Antibody recognition of a DUF4224 protein from Entomomonas

The antibody Fv covers a patch of helices and loops on its target, a DUF4224 domain-containing protein from Entomomonas. The patch mixes nonpolar side chains with arginines and exposed backbone.

Target sequence: MSEVLDEDDVFRLTRRKHTKPQREVLDAMGIRYFVHPVDNVIIIPKSSIQIEDKTKVKRQPKWNDNG

Starting Fv: VH: QVQLVQSGAEVKKPGSSVKVSCKASGGPISKLMIGWVRQAPGQGLEWVGSVISSVDLINYARKFQGRVTITADKSSNIAYMELTSLRFEDTAVYYCARLHKFRGGGSGSNAYWTMDVWGQGTTVTVSS VL: QSALTQPPSASGSPGQSVTISCTGTYNDIGNYNNISWYQQHAGKVPKLMIFEASRRPSGVPDRFSGSKSGNTASLTVSGLQAEDEADYYCSSFVVFDLYTVFGGGTKLTVL

A model of the two together, with the target as the first chain:
């Protein structure tokens, strides 16, 4: 089970082939990502674009936080 | 504070094109995601496509692929939607809307997008 | 493409509650929480009433509430007032594809 987007999904999401343009799109969309320190690959957790499964995971206390 | 003002009503013949404008005020269009939604008479809301002008990222609904062009001009602060090869069924009110980006709760939060500011709509009538 | 499924109409008397359903699939409702509800009075532009399935924008009365269970989102309007008579649309924004899917709309009548 993969917890991160694969390369095809990153292209599908950003419509970009190279890391710097991909980061620019992700930043503009507000999508959380990491850059792998060894190979500079962008790592996008699936939780960055899907809901967390709130029915399966005990949550930390969440105060009245509205955006 | 952001407001969207659209161009006026258009009457077009089948086979022609229409270009609807959407001028943003209260903020630069380069910081917005603009979506386009249409509504035929007596019908529901239908997605046309969107643009994030800061990174030139554009989406078109499959139904309109090949006939629609969505652009944004950062210098004039205007987004455009052009629909070509018009048909009678393209008669509708066309809306632009800002998709507002906000955070969900929690530490690894997703970006969530919703249409919180709408233009007044542009009626396009396709008639012979 | 295919819309989310809403009942075409709903009704209630002043002071009562009405719940409007919005059913989709795992890929448009079940897996996402970017669900919105819009109110549209005749001849007017749509107005955002609910976002993130259950949150209200500033200025929307708390008698409007939203929820989601599985592939179904729900809008509940309590304490019905005459001005609530309008069309109501659900939507889901699928961020992966930068794409919004709408429900077909529900005409709410206040009796």
């Amino acid at each position: 089970m993969s917890e991160v987007l694969d390369e095809d999904d990153v292209f599908r999401l950003t419509r970009r082939k190279h890391t710097k343009p991909q980061r620019e799109v992700l930043d503009a969309m507000g999508i959380r990502y990491f850059v792998h320190p060894v190979d500079n690959v962008i790592i996008i957790p699936k939780s960055s674009i899907q809901i967390e499964d709130k029915t399966k995971v005990k949550r930390q206390p969440k105060w009245n936080d509205n955006g | 504070q952001v407001q969207l003002v659209q161009s006026g009503a258009e009457v077009k013949k089948p086979g022609s094109s229409v270009k609807v404008s959407c001028k943003a005020s209260g903020g630069p269009i380069s910081k917005l995601m603009i979506g386009w939604v249409r509504q035929a008479p007596g019908q529901g809301l239908e997605w046309v496509g969107s643009v994030i002008s800061s990174v030139d990222l554009i989406n078109y609904a499959r139904k309109f692929q090949g006939r629609v062009t969505i652009t944004a001009d950062k210098s004039s602060n205007i987004a455009y939607m052009e629909l070509t090869s018009l048909r009678f069924e393209d008669t509708a009110v066309y809306y632009c809307a800002r998709l507002h980006k906000f955070r969900g709760g929690g530490s690894g939060s997703n970006a969530y997008w919703t249409m919180d500011v709408w233009g007044q709509g542009t009626t396009v009538t396709v008639s012979s | 493409q295919s819309a989310l499924t809403q009942p075409p109409s709903a009704s209630g008397s002043p002071g009562q509650s009405v719940t409007i359903s919005c059913t989709g699939t795992y890929n448009d409702i079940g897996n996402y929480n970017n669900i919105s509800w819009y109110q549209q009075h005749a001849g007017k532009v749509p107005k955002l009433m609910i976002f993130e399935a259950s949150r209200r924008p500033s200025g929307v009365p708390d008698r409007f509430s939203g929820s989601k269970s599985g592939n179904t989102a729900s809008l509940t309007v309590s304490g019905l007032q005459a001005e609530d008579e309008a069309d109501y649309y659900c939507s889901s924004f699928v961020v992966f594809d930068l794409y919004t899917v709408f429900g077909g709309g529900t005409k709410l009548t206040v009796l």

Structures and outcomes are computed rather than measured, each effect reflecting how a predicted interface is rated. Numbering runs sequentially along each chain. Every mutant is made from, and compared with, the working design, meaning the best so far.

1. Heavy-chain Val55 changes to Ile. This mutant is predicted to bind less favorably than the starting design. Either side chain rests against target Glu24, Val25 and Ala28, with its backbone hydrogen-bonded to Arg16. However, the Fv shifts, and heavy-chain Arg103 loses its hydrogen bond to the target's Gly30 backbone. The site may have little room for an extra carbon.

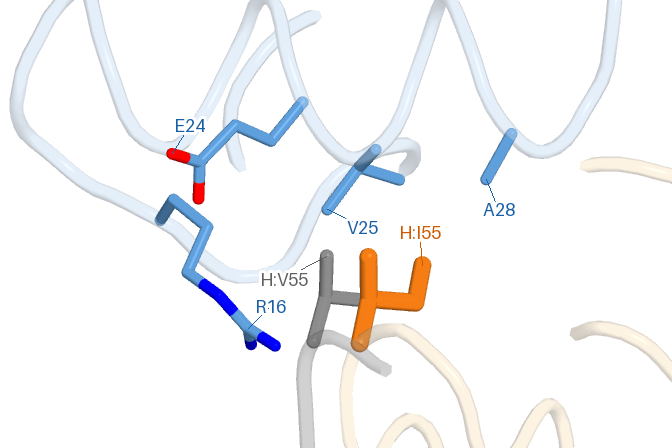
Heavy-chain Val55 (old side chain, gray) to Ile (new, orange), with target Arg16, Glu24, Val25 and Ala28 (blue). In every panel, a dashed line is a polar contact in that particular model; the description keeps to bonds found in a majority of the models.

2. Heavy-chain Asn110 changes to Ser. The mutant is predicted to perform on par with the working design. Asparagine lies against target Ser48 and hydrogen-bonds to the Gln50 backbone, whereas the shorter serine bonds to the Ser47 backbone. Heavy-chain Ala111 gains a backbone bond with target Ser48, while light-chain Tyr32 leaves target Gln50. These exchanges seem to cancel, and asparagine stays.

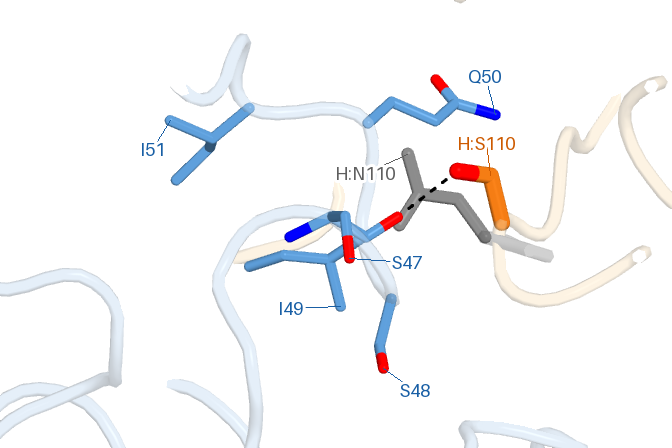
Heavy-chain Asn110 to Ser, with target Ser47, Ser48 and Gln50.

3. Heavy-chain Val55 to Ile and Asn110 to Arg accompany light-chain Gly30 to Ser and Phe96 to Tyr. Predicted binding deteriorates sharply. The original phenylalanine sits among target Leu5, Asp9, Arg12 and Ile49, but the mutant cannot be placed reliably, so its contacts offer no explanation. Only the change at heavy-chain position 55 has already been unfavorable alone.

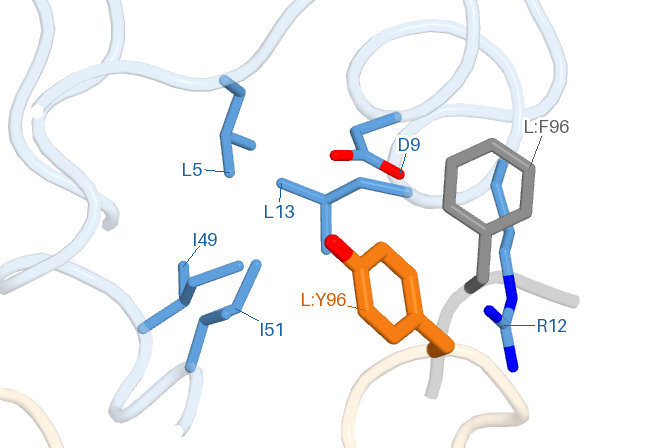
Light-chain Phe96 to Tyr, with target Leu5, Asp9, Arg12 and Ile49.

4. Heavy-chain Leu57 changes to Tyr. The modelled mutant binds more favorably and becomes the working design. Leucine leans only on target Arg15. Tyrosine also reaches Thr14, Val25 and Met29, and hydrogen-bonds to Arg15 and the Leu13 backbone. A ring tipped with a hydroxyl appears well matched to a site offering both nonpolar surface and polar partners.

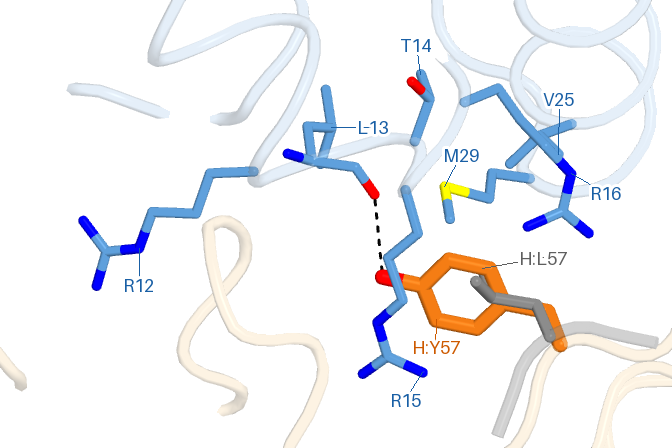
Heavy-chain Leu57 to Tyr, with target Leu13, Arg15, Val25 and Met29.

5. Light-chain Val95 changes to Ile. Binding is expected to remain about the same. Valine only grazes the target here, while isoleucine meets its Leu13, Ile31 and Ile49. The Fv shifts, and light-chain Asp97 gains a salt bridge to target Arg15. Why these additions bring no advantage is unclear, and valine is retained.

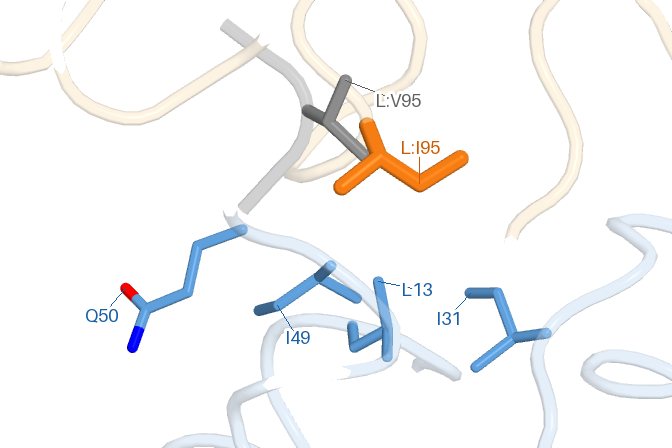
Light-chain Val95 to Ile, with target Leu13, Ile31 and Ile49.

6. Heavy-chain Tyr57 to Trp and Gly108 to Ser join light-chain Asn33 to Gly and Asp97 to Ser. The mutant is predicted to perform worse. Tryptophan preserves the contacts with target Leu13, Val25 and Met29 but gives up Thr14 and Arg15. Light-chain Ser97 cannot replace the aspartate's salt bridge to target Arg12. Either loss could matter, as the other two positions make little contact.

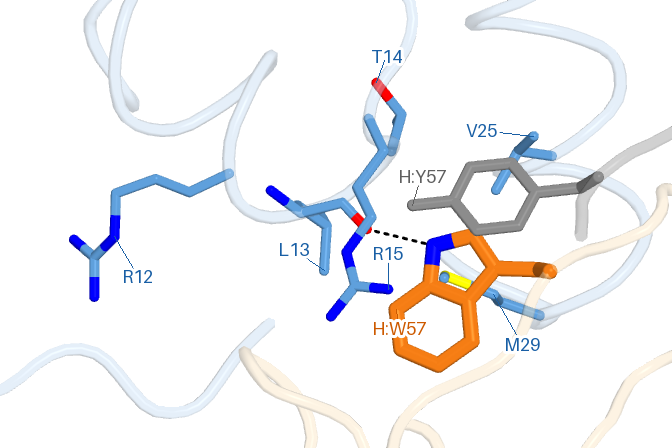
Heavy-chain Tyr57 to Trp, with target Leu13, Arg15, Val25 and Met29.

7. Heavy-chain Lys101 to Pro, Gly108 to Pro and Ala111 to Val come with light-chain Tyr32 to His. In the modelled complex the mutant binds about as favorably as the working design, which stands. Heavy-chain residue 101 trades target Gly30 for Met29, and the new valine's backbone bonds to that of target Ser48. Heavy-chain Trp113 moves from target Met29 to Ile31, while the histidine largely loses target Gln50. The contacts seem merely redistributed.

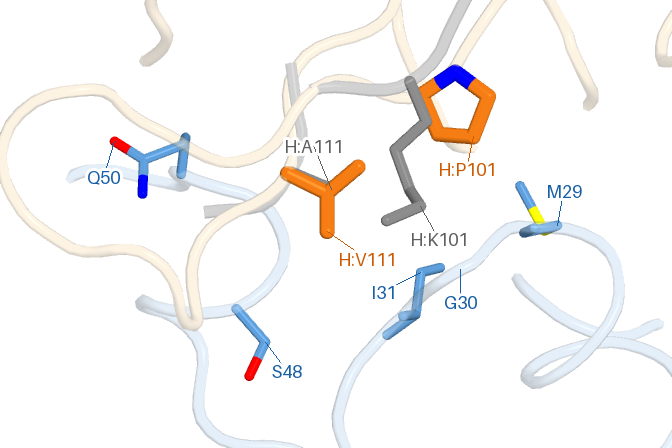
Heavy-chain Ala111 to Val and Lys101 to Pro, with target Met29, Gly30 and Ser48.

8. Heavy-chain Ile52 to Asn, Ser54 to Asn and Asn110 to Tyr accompany light-chain Asp97 to Gln. Computed binding deteriorates greatly, and no dependable arrangement of the complex emerges. Neutral glutamine cannot keep the salt bridge to target Arg12, which may contribute, but the four effects cannot be separated.

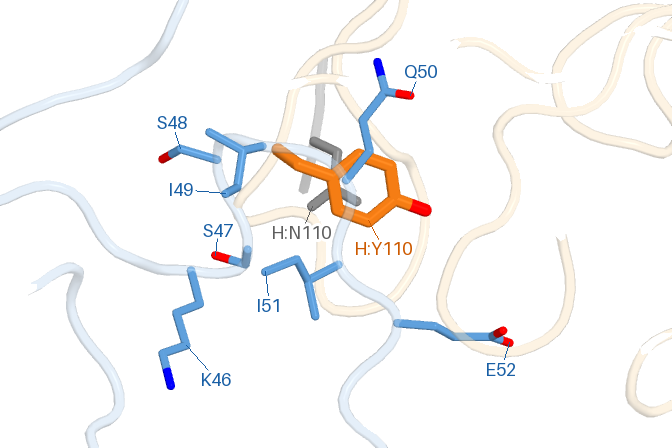
Heavy-chain Asn110 to Tyr, overlaid on the earlier design's pose, with target Ser47, Ser48 and Gln50.

9. Heavy-chain Ile52 to Val, Ser54 to Val and Asn110 to Tyr join light-chain Val95 to Tyr. The mutant is predicted to perform worse. Both new valines only brush target Ala28, and heavy-chain Tyr110 keeps the contact with target Ser48. Light-chain Tyr95 meets target Ile31 and Ile49, and light-chain Asp97 gains a salt bridge to target Arg15. The Fv shifts, but the contacts do not explain the decline.

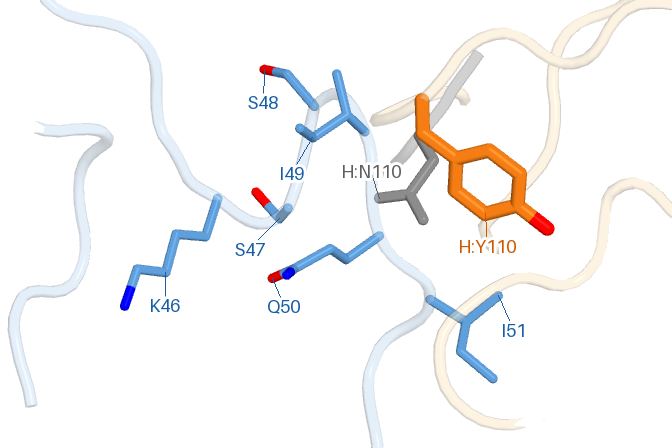
Heavy-chain Asn110 to Tyr, with target Ser47, Ser48 and Gln50.

10. Heavy-chain Lys101 to Thr, Asn110 to Tyr and Tyr112 to His come with light-chain Phe96 to His. The modelled mutant binds about as favorably as the working design and is not kept. Light-chain His96 gives up target Leu5, Asp9 and Arg12, retains Ile49 and hydrogen-bonds to Gln50. Heavy-chain Tyr110 and light-chain Asn31 also gain contacts with that glutamine, perhaps offsetting the lost packing.

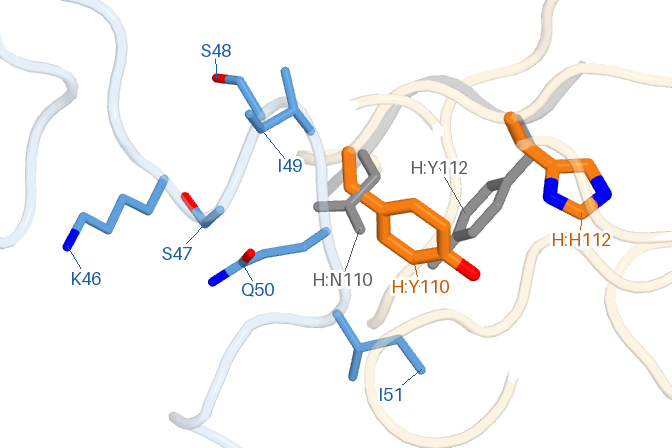
Heavy-chain Asn110 to Tyr and Tyr112 to His, with target Ser48 and Gln50.

11. Heavy-chain Ser107 to Arg, Ser109 to Asp and Ala111 to Val accompany light-chain Leu98 to Trp. Predicted binding improves greatly, and all four enter the working design. As the Fv shifts, heavy-chain Val111 settles against target Gly30 and Ile31, where alanine made little contact. The tryptophan, like leucine before it, covers target Met29, while the new arginine and aspartate have no lasting partners. Fuller nonpolar packing is a plausible cause, but no change is isolated, and the same valine appears in mutant 7 without a net gain.

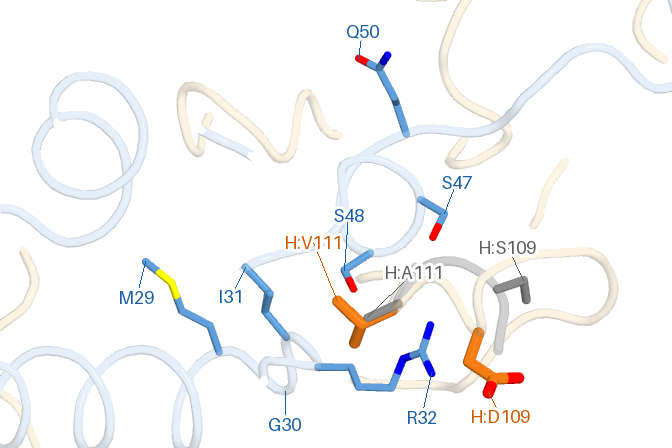
Heavy-chain Ala111 to Val and Ser109 to Asp, with target Gly30, Ile31 and Arg32.

12. Heavy-chain Ile58 to Gln and Trp113 to Leu join light-chain Val95 to Tyr and Phe96 to Lys. The mutant is predicted to perform worse than the new working design. The heavy chain loses a backbone bond to target Arg15, along with the tryptophan's packing and hydrogen bond at target Met29. Light-chain Lys96 replaces a well-packed ring with a positive charge near target Arg12. These costs apparently outweigh contacts gained elsewhere.

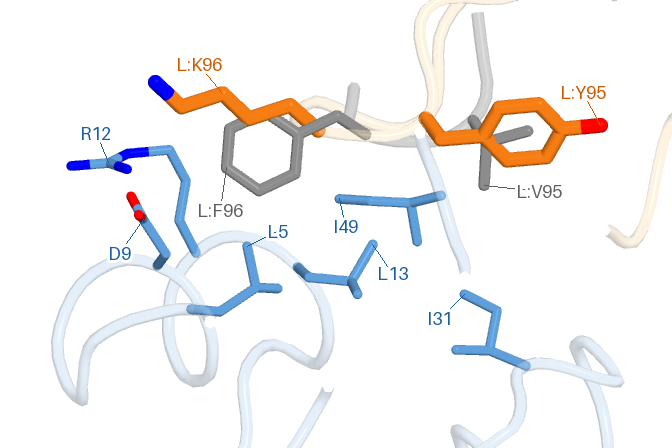
Light-chain Phe96 to Lys and Val95 to Tyr, with target Arg12 and Ile49.

13. Light-chain Phe96 changes to Leu. The mutant is computed to bind about as favorably, so phenylalanine stays. Leucine loses target Leu5 but holds Asp9, Arg12 and Ile49, while heavy-chain Asp109 gains a salt bridge to target Arg32. A nonpolar side chain seems adequate here without an aromatic ring.

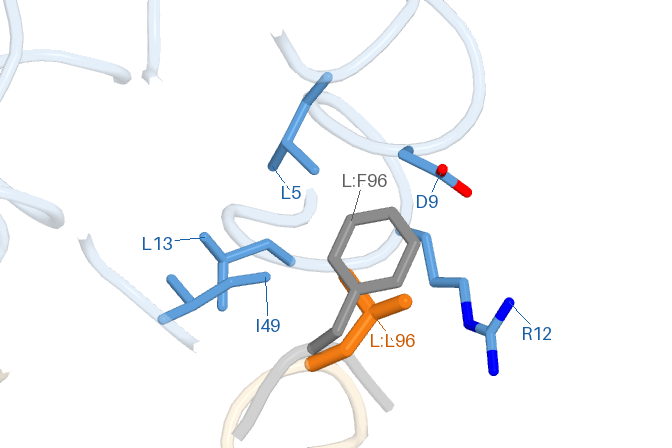
Light-chain Phe96 to Leu, with target Leu5, Asp9, Arg12 and Ile49.

14. Heavy-chain Tyr112 changes to Ser. Binding is expected to persist essentially unchanged, and the change is not kept. Tyrosine only skims target Ile51 and serine finds no regular partner, so the ring probably contributes little. Heavy-chain Asp109 again pairs with target Arg32.

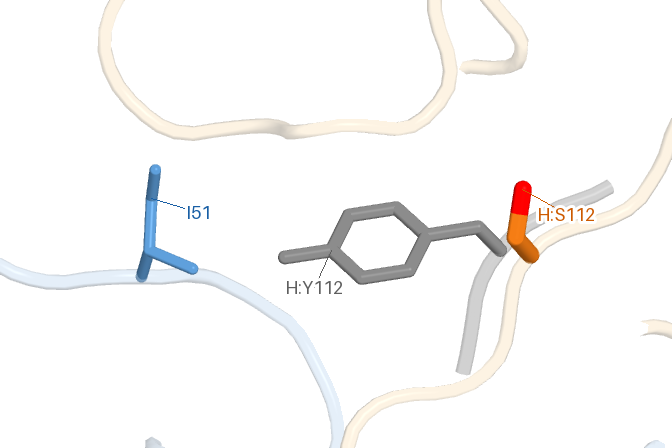
Heavy-chain Tyr112 to Ser, with target Ile51.

15. Heavy-chain Tyr57 to Glu, Gly108 to Asn and Asp109 to Gly come with light-chain Gly30 to Ser. The mutant is predicted to perform far worse. Glutamate forms a salt bridge with target Arg16 and keeps Val25 and Met29, but loses Leu13, Thr14 and Arg15. Light-chain Asn31 and Tyr32 also release target Ile51 and Ile49, respectively. The new charge pair seems poor compensation for losses on both chains.

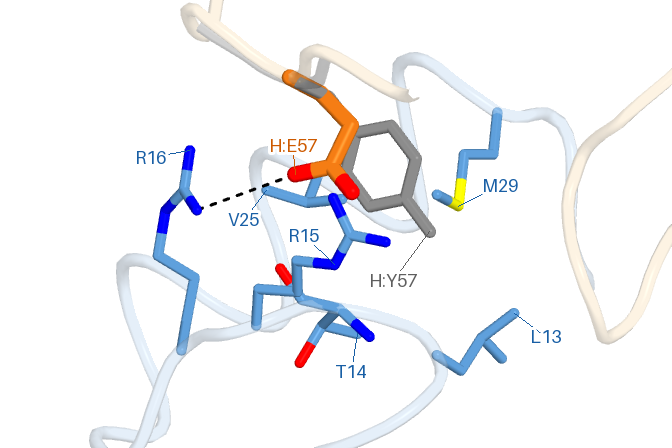
Heavy-chain Tyr57 to Glu, with the old binder overlaid on the new pose, near target Leu13, Arg15 and Arg16.

16. Heavy-chain Tyr57 to Gly and Tyr112 to Arg accompany light-chain Phe96 to Leu and Asp97 to Tyr. The mutant is predicted to bind far less favorably. Glycine forfeits all the contacts of heavy-chain Tyr57, and light-chain Tyr97 touches target Arg12 without pairing with its charge. The Fv shifts, and heavy-chain Ile58 and Trp113 lose their hydrogen bonds. Since the leucine is tolerated alone and heavy-chain Tyr112 is peripheral, the other two changes are the likelier causes.

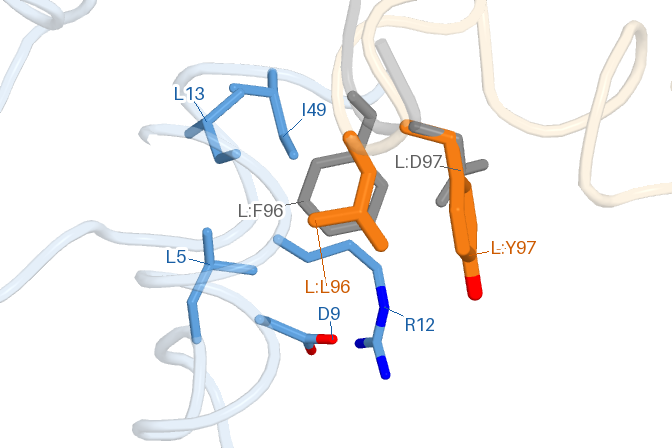
Light-chain Phe96 to Leu and Asp97 to Tyr, with target Asp9, Arg12 and Ile49.

17. Light-chain Val95 changes to Ile, now in the design from mutant 11. Predicted binding is about the same, and valine stays. Both side chains rest on target Ile49, so the added carbon finds no new partner.

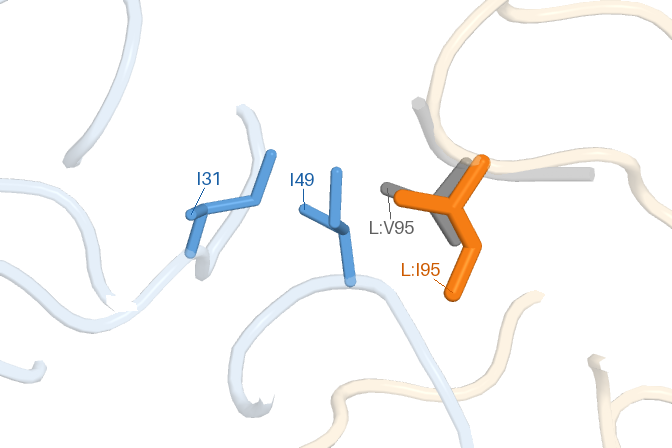
Light-chain Val95 to Ile, with target Ile31 and Ile49.

18. Heavy-chain Val55 to Ile, Asp109 to Thr and Val111 to Ser join light-chain Asn31 to Tyr. The mutant is predicted to perform far worse. The isoleucine, unfavorable in mutant 1, loses target Glu24. The serine exchanges packing against target Gly30 and Ile31 for a hydrogen bond to the Gly30 backbone. The tyrosine meets target Gln50 but lacks the backbone bond with Ile51. Each loss may contribute.

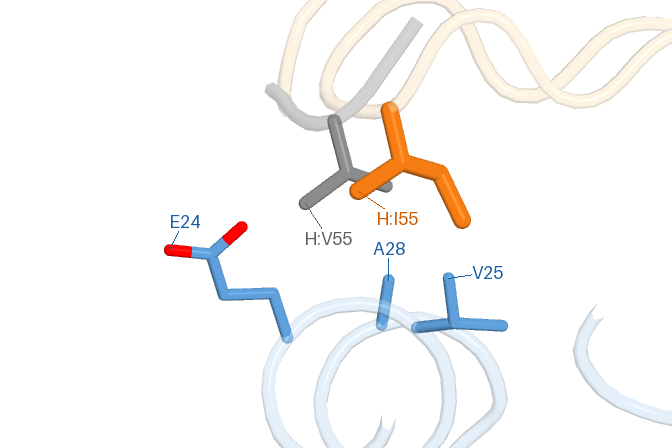
Heavy-chain Val55 to Ile, with target Glu24, Val25 and Ala28.

The best design overall is mutant 11, which carries heavy-chain Leu57 to Tyr, Ser107 to Arg, Ser109 to Asp and Ala111 to Val, with light-chain Leu98 to Trp. It is predicted to bind far better than the start, and its interface is modelled with moderate confidence.

Final Fv: VH: QVQLVQSGAEVKKPGSSVKVSCKASGGPISKLMIGWVRQAPGQGLEWVGSVISSVDYINYARKFQGRVTITADKSSNIAYMELTSLRFEDTAVYYCARLHKFRGGGRGDNVYWTMDVWGQGTTVTVSS VL: QSALTQPPSASGSPGQSVTISCTGTYNDIGNYNNISWYQQHAGKVPKLMIFEASRRPSGVPDRFSGSKSGNTASLTVSGLQAEDEADYYCSSFVVFDWYTVFGGGTKLTVL

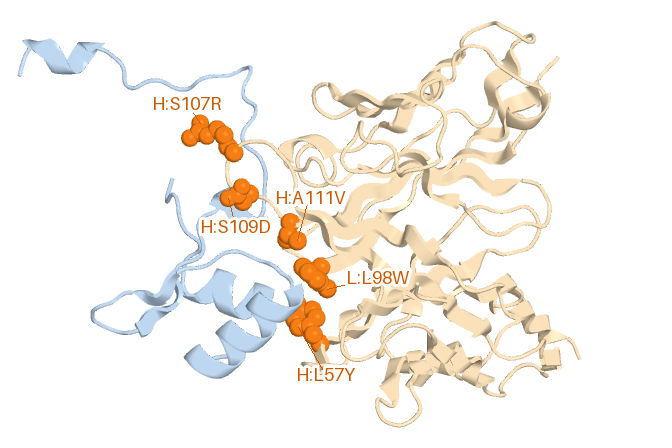
The final complex, with the target pale blue, the binder pale orange and side chains that differ from the start as orange spheres.

Against this target, the predictions most clearly favor tyrosine at heavy-chain position 57, where it spans target Thr14, Arg15, Val25 and Met29 and bonds to the Leu13 backbone. Nearby, heavy-chain position 55 prefers valine to isoleucine. The target's Met29 to Ile31 stretch appears to suit nonpolar cover from heavy-chain Val111 and Trp113 and light-chain Trp98, although that evidence comes from combined changes.

On the light chain, the favored design has an acid at position 97 facing target Arg12, nonpolar side chains at 95 and 96 over target Ile49, and a backbone bond from Asn31 to target Ile51. Isoleucine at light-chain 95, leucine at light-chain 96 and serine at heavy-chain 110 or 112 are each tolerated without gain. The combined mutants suggest avoiding replacement of heavy-chain Tyr57, removal of the light-chain Asp97 charge, and a positive charge beside target Arg12. Added contacts alone do not assure better predicted binding.